User: A lone tyrosine marks the site where a nanobody meets its target, an IclR-ED domain-containing protein from Gammaproteobacteria.

Target: MRLSNIEELIEYDGQISVGYMNPVGCVAVANDEHNTLAMLKRRPDESFMDLLKRLDQAIERAVEHEEYIDEINT

Starting binder: QLQLVESGGGLVQAGGSMRLSCAASGFKLIAYMGWHRQAPGKQRELVAKIFFQNTEYDDSVKGRFTISRDNTKNTVYLQMNSLKVEDTAVYYCAASRTPGIGGEDYWGQGTQVTVSS

Predicted complex (target, then binder):
Amino acid sequence: MRLSNIEELIEYDGQISVGYMNPVGCVAVANDEHNTLAMLKRRPDESFMDLLKRLDQAIERAVEHEEYIDEINT
Amino acid sequence: QLQLVESGGGLVQAGGSMRLSCAASGFKLIAYMGWHRQAPGKQRELVAKIFFQNTEYDDSVKGRFTISRDNTKNTVYLQMNSLKVEDTAVYYCAASRTPGIGGEDYWGQGTQVTVSS
Repeated sequence: MRLSNIEELIEYDGQISVGYMNPVGCVAVANDEHNTLAMLKRRPDESFMDLLKRLDQAIERAVEHEEYIDEINT
Repeated sequence: QLQLVESGGGLVQAGGSMRLSCAASGFKLIAYMGWHRQAPGKQRELVAKIFFQNTEYDDSVKGRFTISRDNTKNTVYLQMNSLKVEDTAVYYCAASRTPGIGGEDYWGQGTQVTVSS
């Protein structure tokens, strides 16, 4: 299972949101029931699957290490 | 623990200007922030919202109101110019965990804006 943190997040009432957000471009955002956990911007040469893997890793950092990655509203 | 606190409301004459502020505390990250208002006897309505640089305004305030966000402070502002009596309302700060679909998840207590003729 390569996206286990996303899977667990959704199992416990979390969400992910992936899509185009003008003018930023394609973004990937994860939230749990109470908080936004990560906000990533798709890189120019990044595949959709690599974006999801990076989001999965960002969720792990938030949940396990209280490190919250924001590439959008910095 | 999670709080949105509005400030800057008060009394102003028609044609005047006022700036509202909303500070968010206790949040890890916030996807978007915005302002709603509720006039006496009316439903709460969206005034403006902001996600990164993407802004949305109610038609009744376009060209008069400007929303902005301080990315380093999770603080949102509403600059209100050319105020009209019909802008009189309680203004609520709101925040959401997700961009796009869904409603706002968190609300402030509101700040009164009164526009006198």

Reply: That is target Y68, a loop residue lying against the binder's CDR1. Numbering runs sequentially along each chain, not by an antibody scheme. Every structure and binding effect here is computed rather than measured.

User: The first candidate combines K28H and R97Q. Binder K28, in CDR1, touches target N35 and Y68; R97, in CDR3, lies along target N31 through T36. Does the pair improve affinity?

Reply: No, predicted affinity is poorer, so the starting design remains the parent, the best so far. No reliable pose emerges, and neither mutation can be blamed alone.

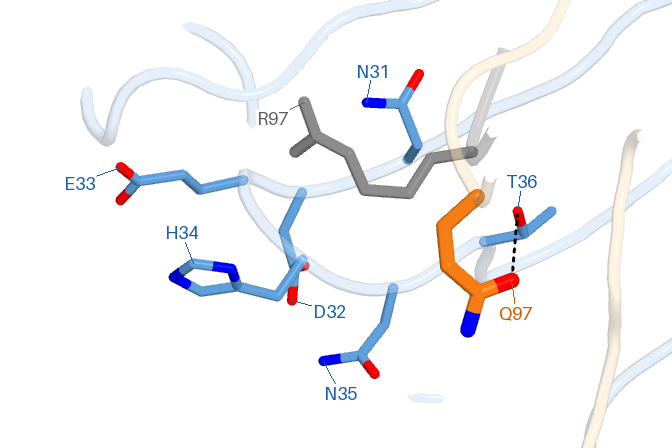
R97Q beside target N31 through T36, with the old side chain gray, the new one orange and target residues blue. Dashes in these pictures mark polar contacts in a single prediction; the discussion ignores those that don't recur across predictions.

User: Binder F51, in CDR2, rests against target M21 and I72. Should F51I be avoided?

Reply: Not necessarily; it is predicted to be neutral, and the parent stays. Isoleucine only grazes M21, but binder F52 now meets that methionine, perhaps compensating.

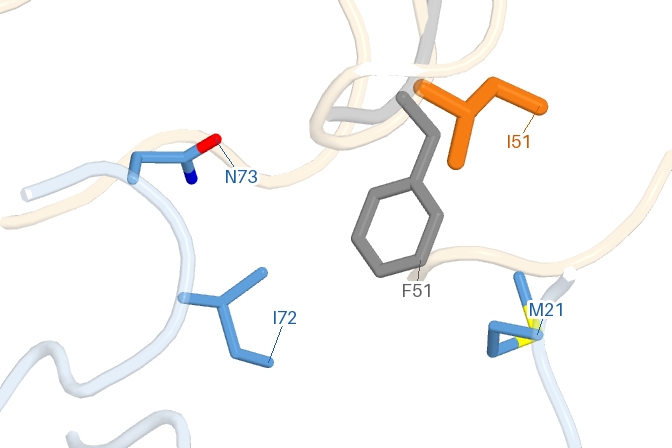
F51I with target M21, I72 and N73.

User: Binder Q53, in CDR2, brushes target P23, while G100, in CDR3, has no lasting contact. What is the impact of Q53G with G100Y?

Reply: Positive, by prediction, and this candidate becomes the parent. Y100 lies against target S17, and G53 grazes target N73. Binder F52 and N54 gain target M21 and P23 respectively, though F51 loses target I72. Added aromatic surface or a more flexible CDR2 turn could be responsible.

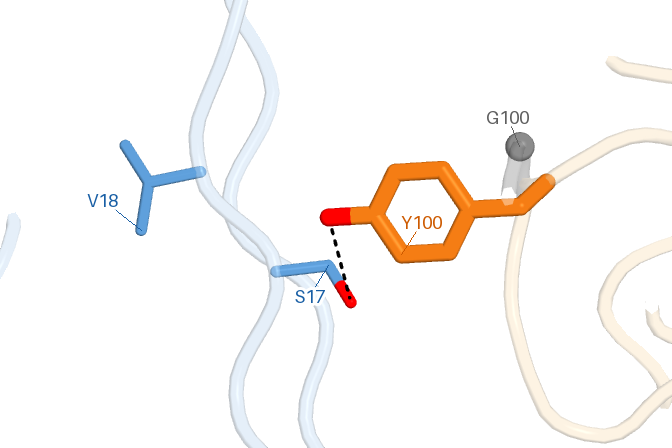
G100Y with target S17 and V18.

User: Binder A31, in CDR1, hydrogen-bonds through its backbone to target N73; P99, in CDR3, touches target S17, M21 and V29. After A31S and P99I, does binding go down?

Reply: Yes, predicted binding falls, and the parent stays. With no dependable pose, contacts cannot explain why.

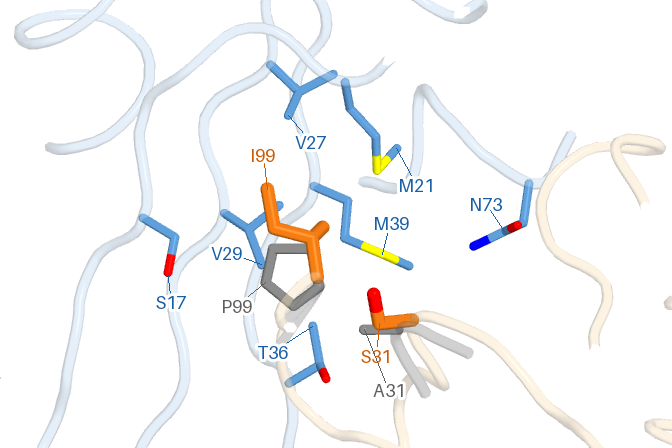
P99I and A31S with target S17, M21, V29, T36 and N73.

User: Binder K28 touches target N35 and Y68, A31 bonds to target N73, and F52 covers target M21, V24 and I72. Together, K28I, A31P and F52L would impair recognition. True?

Reply: True, modelled recognition is severely impaired, and none is kept. The candidate cannot be placed confidently, leaving the cause unresolved.

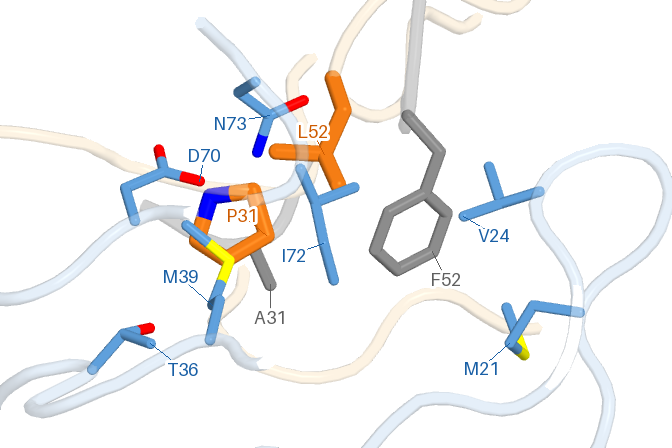
F52L and A31P, laid onto the parent's pose, with target M21, V24, T36, I72 and N73.

User: Binder F27, in CDR1, only skims target N35. Does F27Q give better affinity than the parent has?

Reply: No, computed affinity is far poorer, with no reliable pose, so F27 stays. Its slight contact hardly explains this; the ring may instead support CDR1's shape.

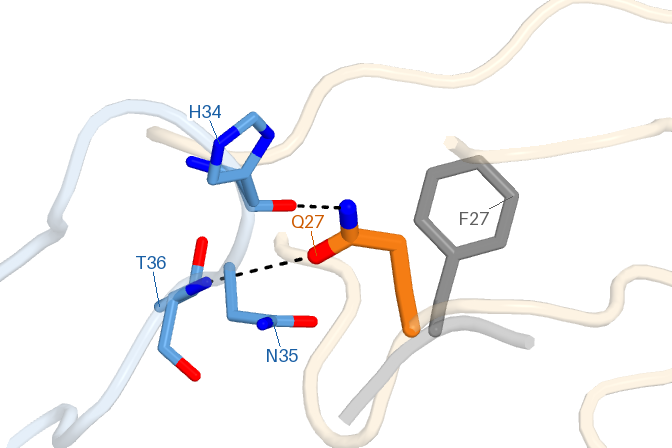
F27Q with target H34, N35 and T36.

User: Binder L29, in CDR1, nestles among target T36, A38, M39, Y68 and D70, pairing backbones with T36. Should L29E be avoided?

Reply: Yes, predicted binding drops sharply, and leucine stays. No trustworthy pose results, plausibly because glutamate brings a negative charge into a largely nonpolar pocket beside acidic D70.

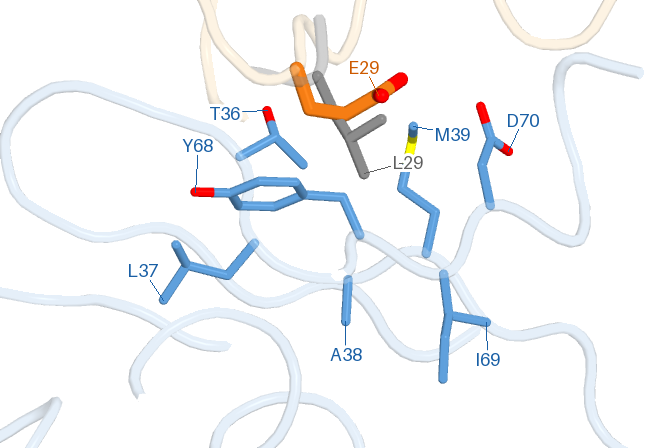
L29E with target T36, A38, M39, Y68 and D70.

User: Binder F52 still covers target M21, V24 and I72, its backbone bonding to target N73. How would you describe the impact of F52L alone?

Reply: Positive in the prediction, making this the parent. The pose shifts, and L52 meets target M21, V29 and M39. Binder K28 hydrogen-bonds to target Y68 and L29 gains target L37, although each loses a backbone bond. The smaller side chain may fit this methionine-rich patch better.

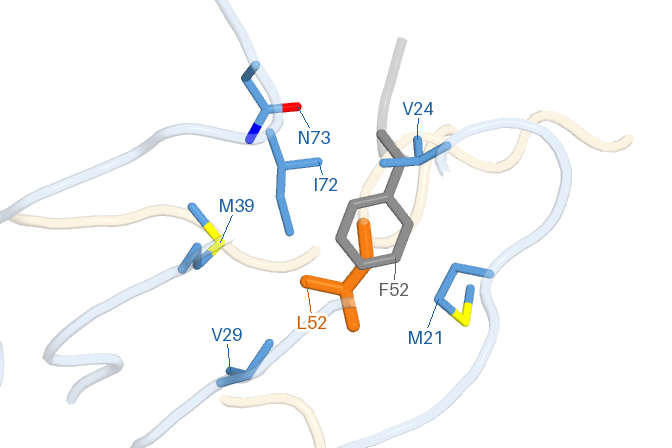
F52L with target M21, V24, V29, M39 and I72.

User: In CDR3, binder P99 now touches target N31, and I101 has no steady partner. Does binding fall after P99L and I101P?

Reply: Yes, predicted binding falls steeply; the parent stays. L99 reaches target M21 and V29, while P101 finds no partner. The pose shifts, and binder L52 loses target V29 and M39. The leucines may compete for one patch, or relocating proline may distort CDR3.

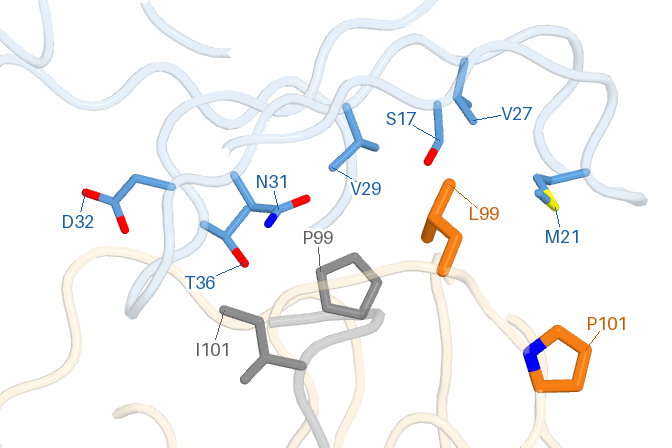
P99L and I101P with target M21, V29 and N31.

User: Binder L52 sits on target M21, V29 and M39, and Y100 on target Q15 and N31. L52I with Y100H would impair recognition. True?

Reply: True, predicted recognition suffers greatly, so both are dropped. In a shifted pose, I52 meets target V24 and I72, and H100 hydrogen-bonds to target S17. Isoleucine branches nearer the backbone and may fit leucine's patch poorly, though Y100H could also contribute.

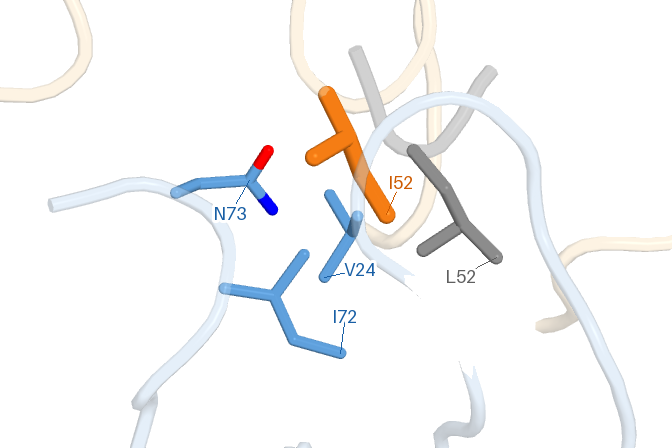
L52I, with the parent laid onto the new pose, beside target V24, I72 and N73.

User: Binder R97 hydrogen-bonds to target H34, N35 and T36, while Y100 touches target Q15 and N31. Do R97K and Y100F improve affinity?

Reply: No, expected affinity is poorer, and the parent stands. K97 lies along target N31 and E33 through N35, keeping a backbone bond to T36; F100 meets target S17 and M21. Lost hydrogen bonds or the relocated ring might account for it.

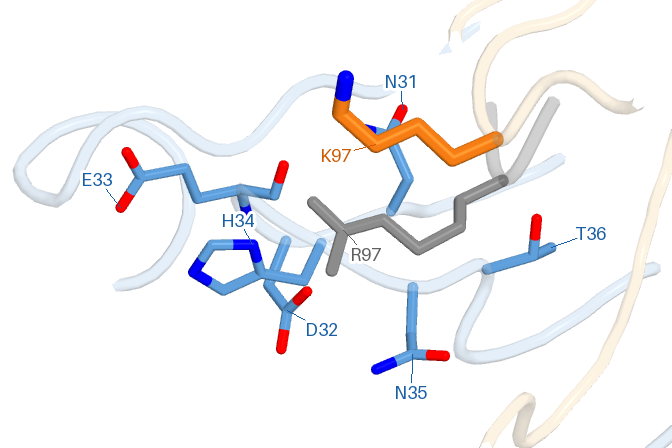
R97K, with the parent laid onto the new pose, beside target N31 through T36.

User: Binder A31 grazes target T36 and M39, N54 in CDR2 touches target M21 and bonds to target N22, and Y100 meets target Q15 and N31. Should the combination A31L, N54S and Y100G be avoided?

Reply: Yes, computed binding drops heavily, and none carries forward. L31 touches target M39, S54 touches target P23, and G100 loses steady contact. The pose shifts, taking binder L52 off target V29 and M39. Crowding by L31 is one possible cause, the missing tyrosine another.

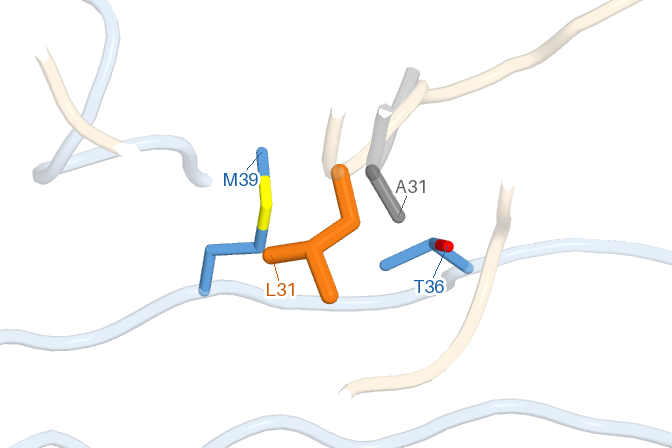
A31L with target T36 and M39.

User: Binder G53 lightly brushes target N22, P23, V24, I72 and N73. What impact does G53S have?

Reply: Strongly negative, by prediction, so glycine stays. No convincing pose emerges. In this parent, the turn may lack room for a side chain or need backbone angles that favor glycine.

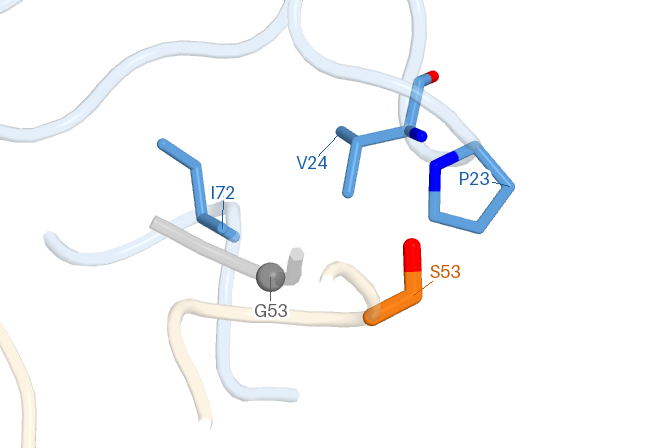
G53S, laid onto the parent's pose, with target P23, V24 and I72.

User: Binder N54 contacts target M21 and N22, R97 bonds to target H34, N35 and T36, and D105, in CDR3, has no stable contact. After N54V, R97Q and D105I, does binding go down?

Reply: No, predicted binding rises, and all three enter the parent. V54 rests on M21, Q97 keeps the N35 and T36 bonds, and I105 has no steady partner. Binder L29 gains target I69 and D70. Nonpolar valine plausibly suits methionine, but no mutation is isolated here.

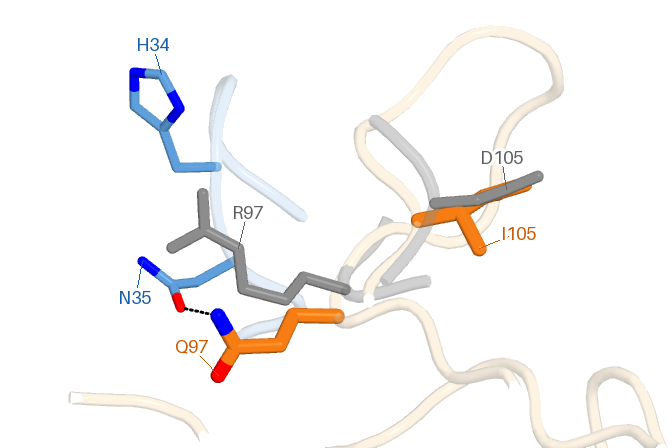
R97Q and D105I with target H34 and N35.

User: Binder A31 still only grazes target T36 and M39. A31P alone would impair recognition. True?

Reply: Not true; modelled recognition improves, giving a new parent. P31 settles against T36, although some contacts go, including binder Q97's hydrogen bond to target N35. Proline may stiffen CDR1 while filling a small gap. Both A31P and F52L thus help singly, casting suspicion on their earlier companion K28I, though that parent differed.

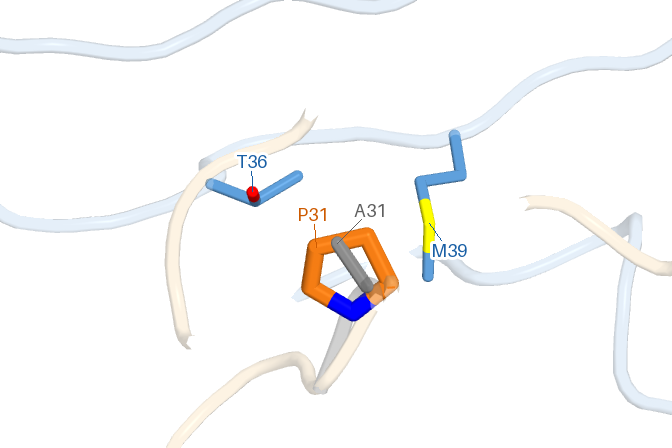
A31P with target T36 and M39.

User: With binder P31 resting on target T36, does P31Q give better affinity?

Reply: No, predicted affinity is far poorer, and proline stays. Q31 hydrogen-bonds to T36, but binder Q97 loses its backbone pairing with that residue, and P99 leaves target V29. The longer side chain may displace CDR3.

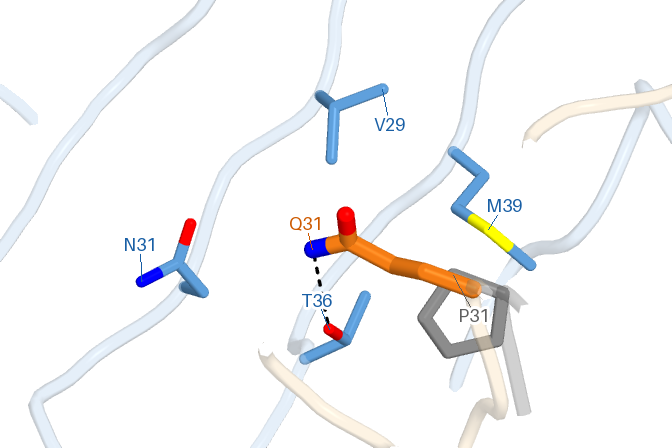
P31Q with target V29, N31, T36 and M39.

User: Which design is best overall?

Reply: The one carrying A31P, F52L, Q53G, N54V, R97Q, G100Y and D105I. It is predicted to bind far better than the start, with a confidently modelled interface.

Final binder: QLQLVESGGGLVQAGGSMRLSCAASGFKLIPYMGWHRQAPGKQRELVAKIFLGVTEYDDSVKGRFTISRDNTKNTVYLQMNSLKVEDTAVYYCAASQTPYIGGEIYWGQGTQVTVSS

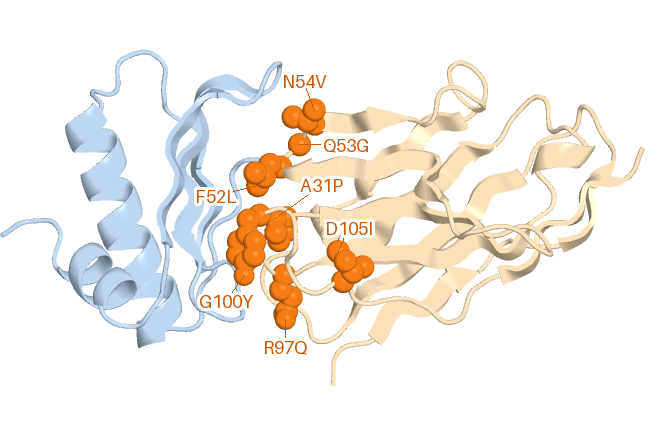
The final complex, target pale blue and binder pale orange, with side chains that differ from the start as orange spheres.

User: What does this target want from a binder?

Reply: The predictions favor compact nonpolar side chains alongside backbone pairing. Binder L29 fills the pocket formed by target T36 through M39 and Y68, with K28 against target N35 and Y68. Binder L52 and V54 cover target M21, while P31 meets target T36 and P99 meets target V29 and N31. Binder Q97 pairs backbones with T36, needing no positive charge, and framework R69 and N71 hold target N73.

They favor keeping binder F27 and G53 despite their scant contacts, and avoiding negative charge at 29 or a long side chain at 31. Replacing binder K28 or P99, or putting isoleucine at 52, also looks unfavorable, though that evidence comes only from combined mutations.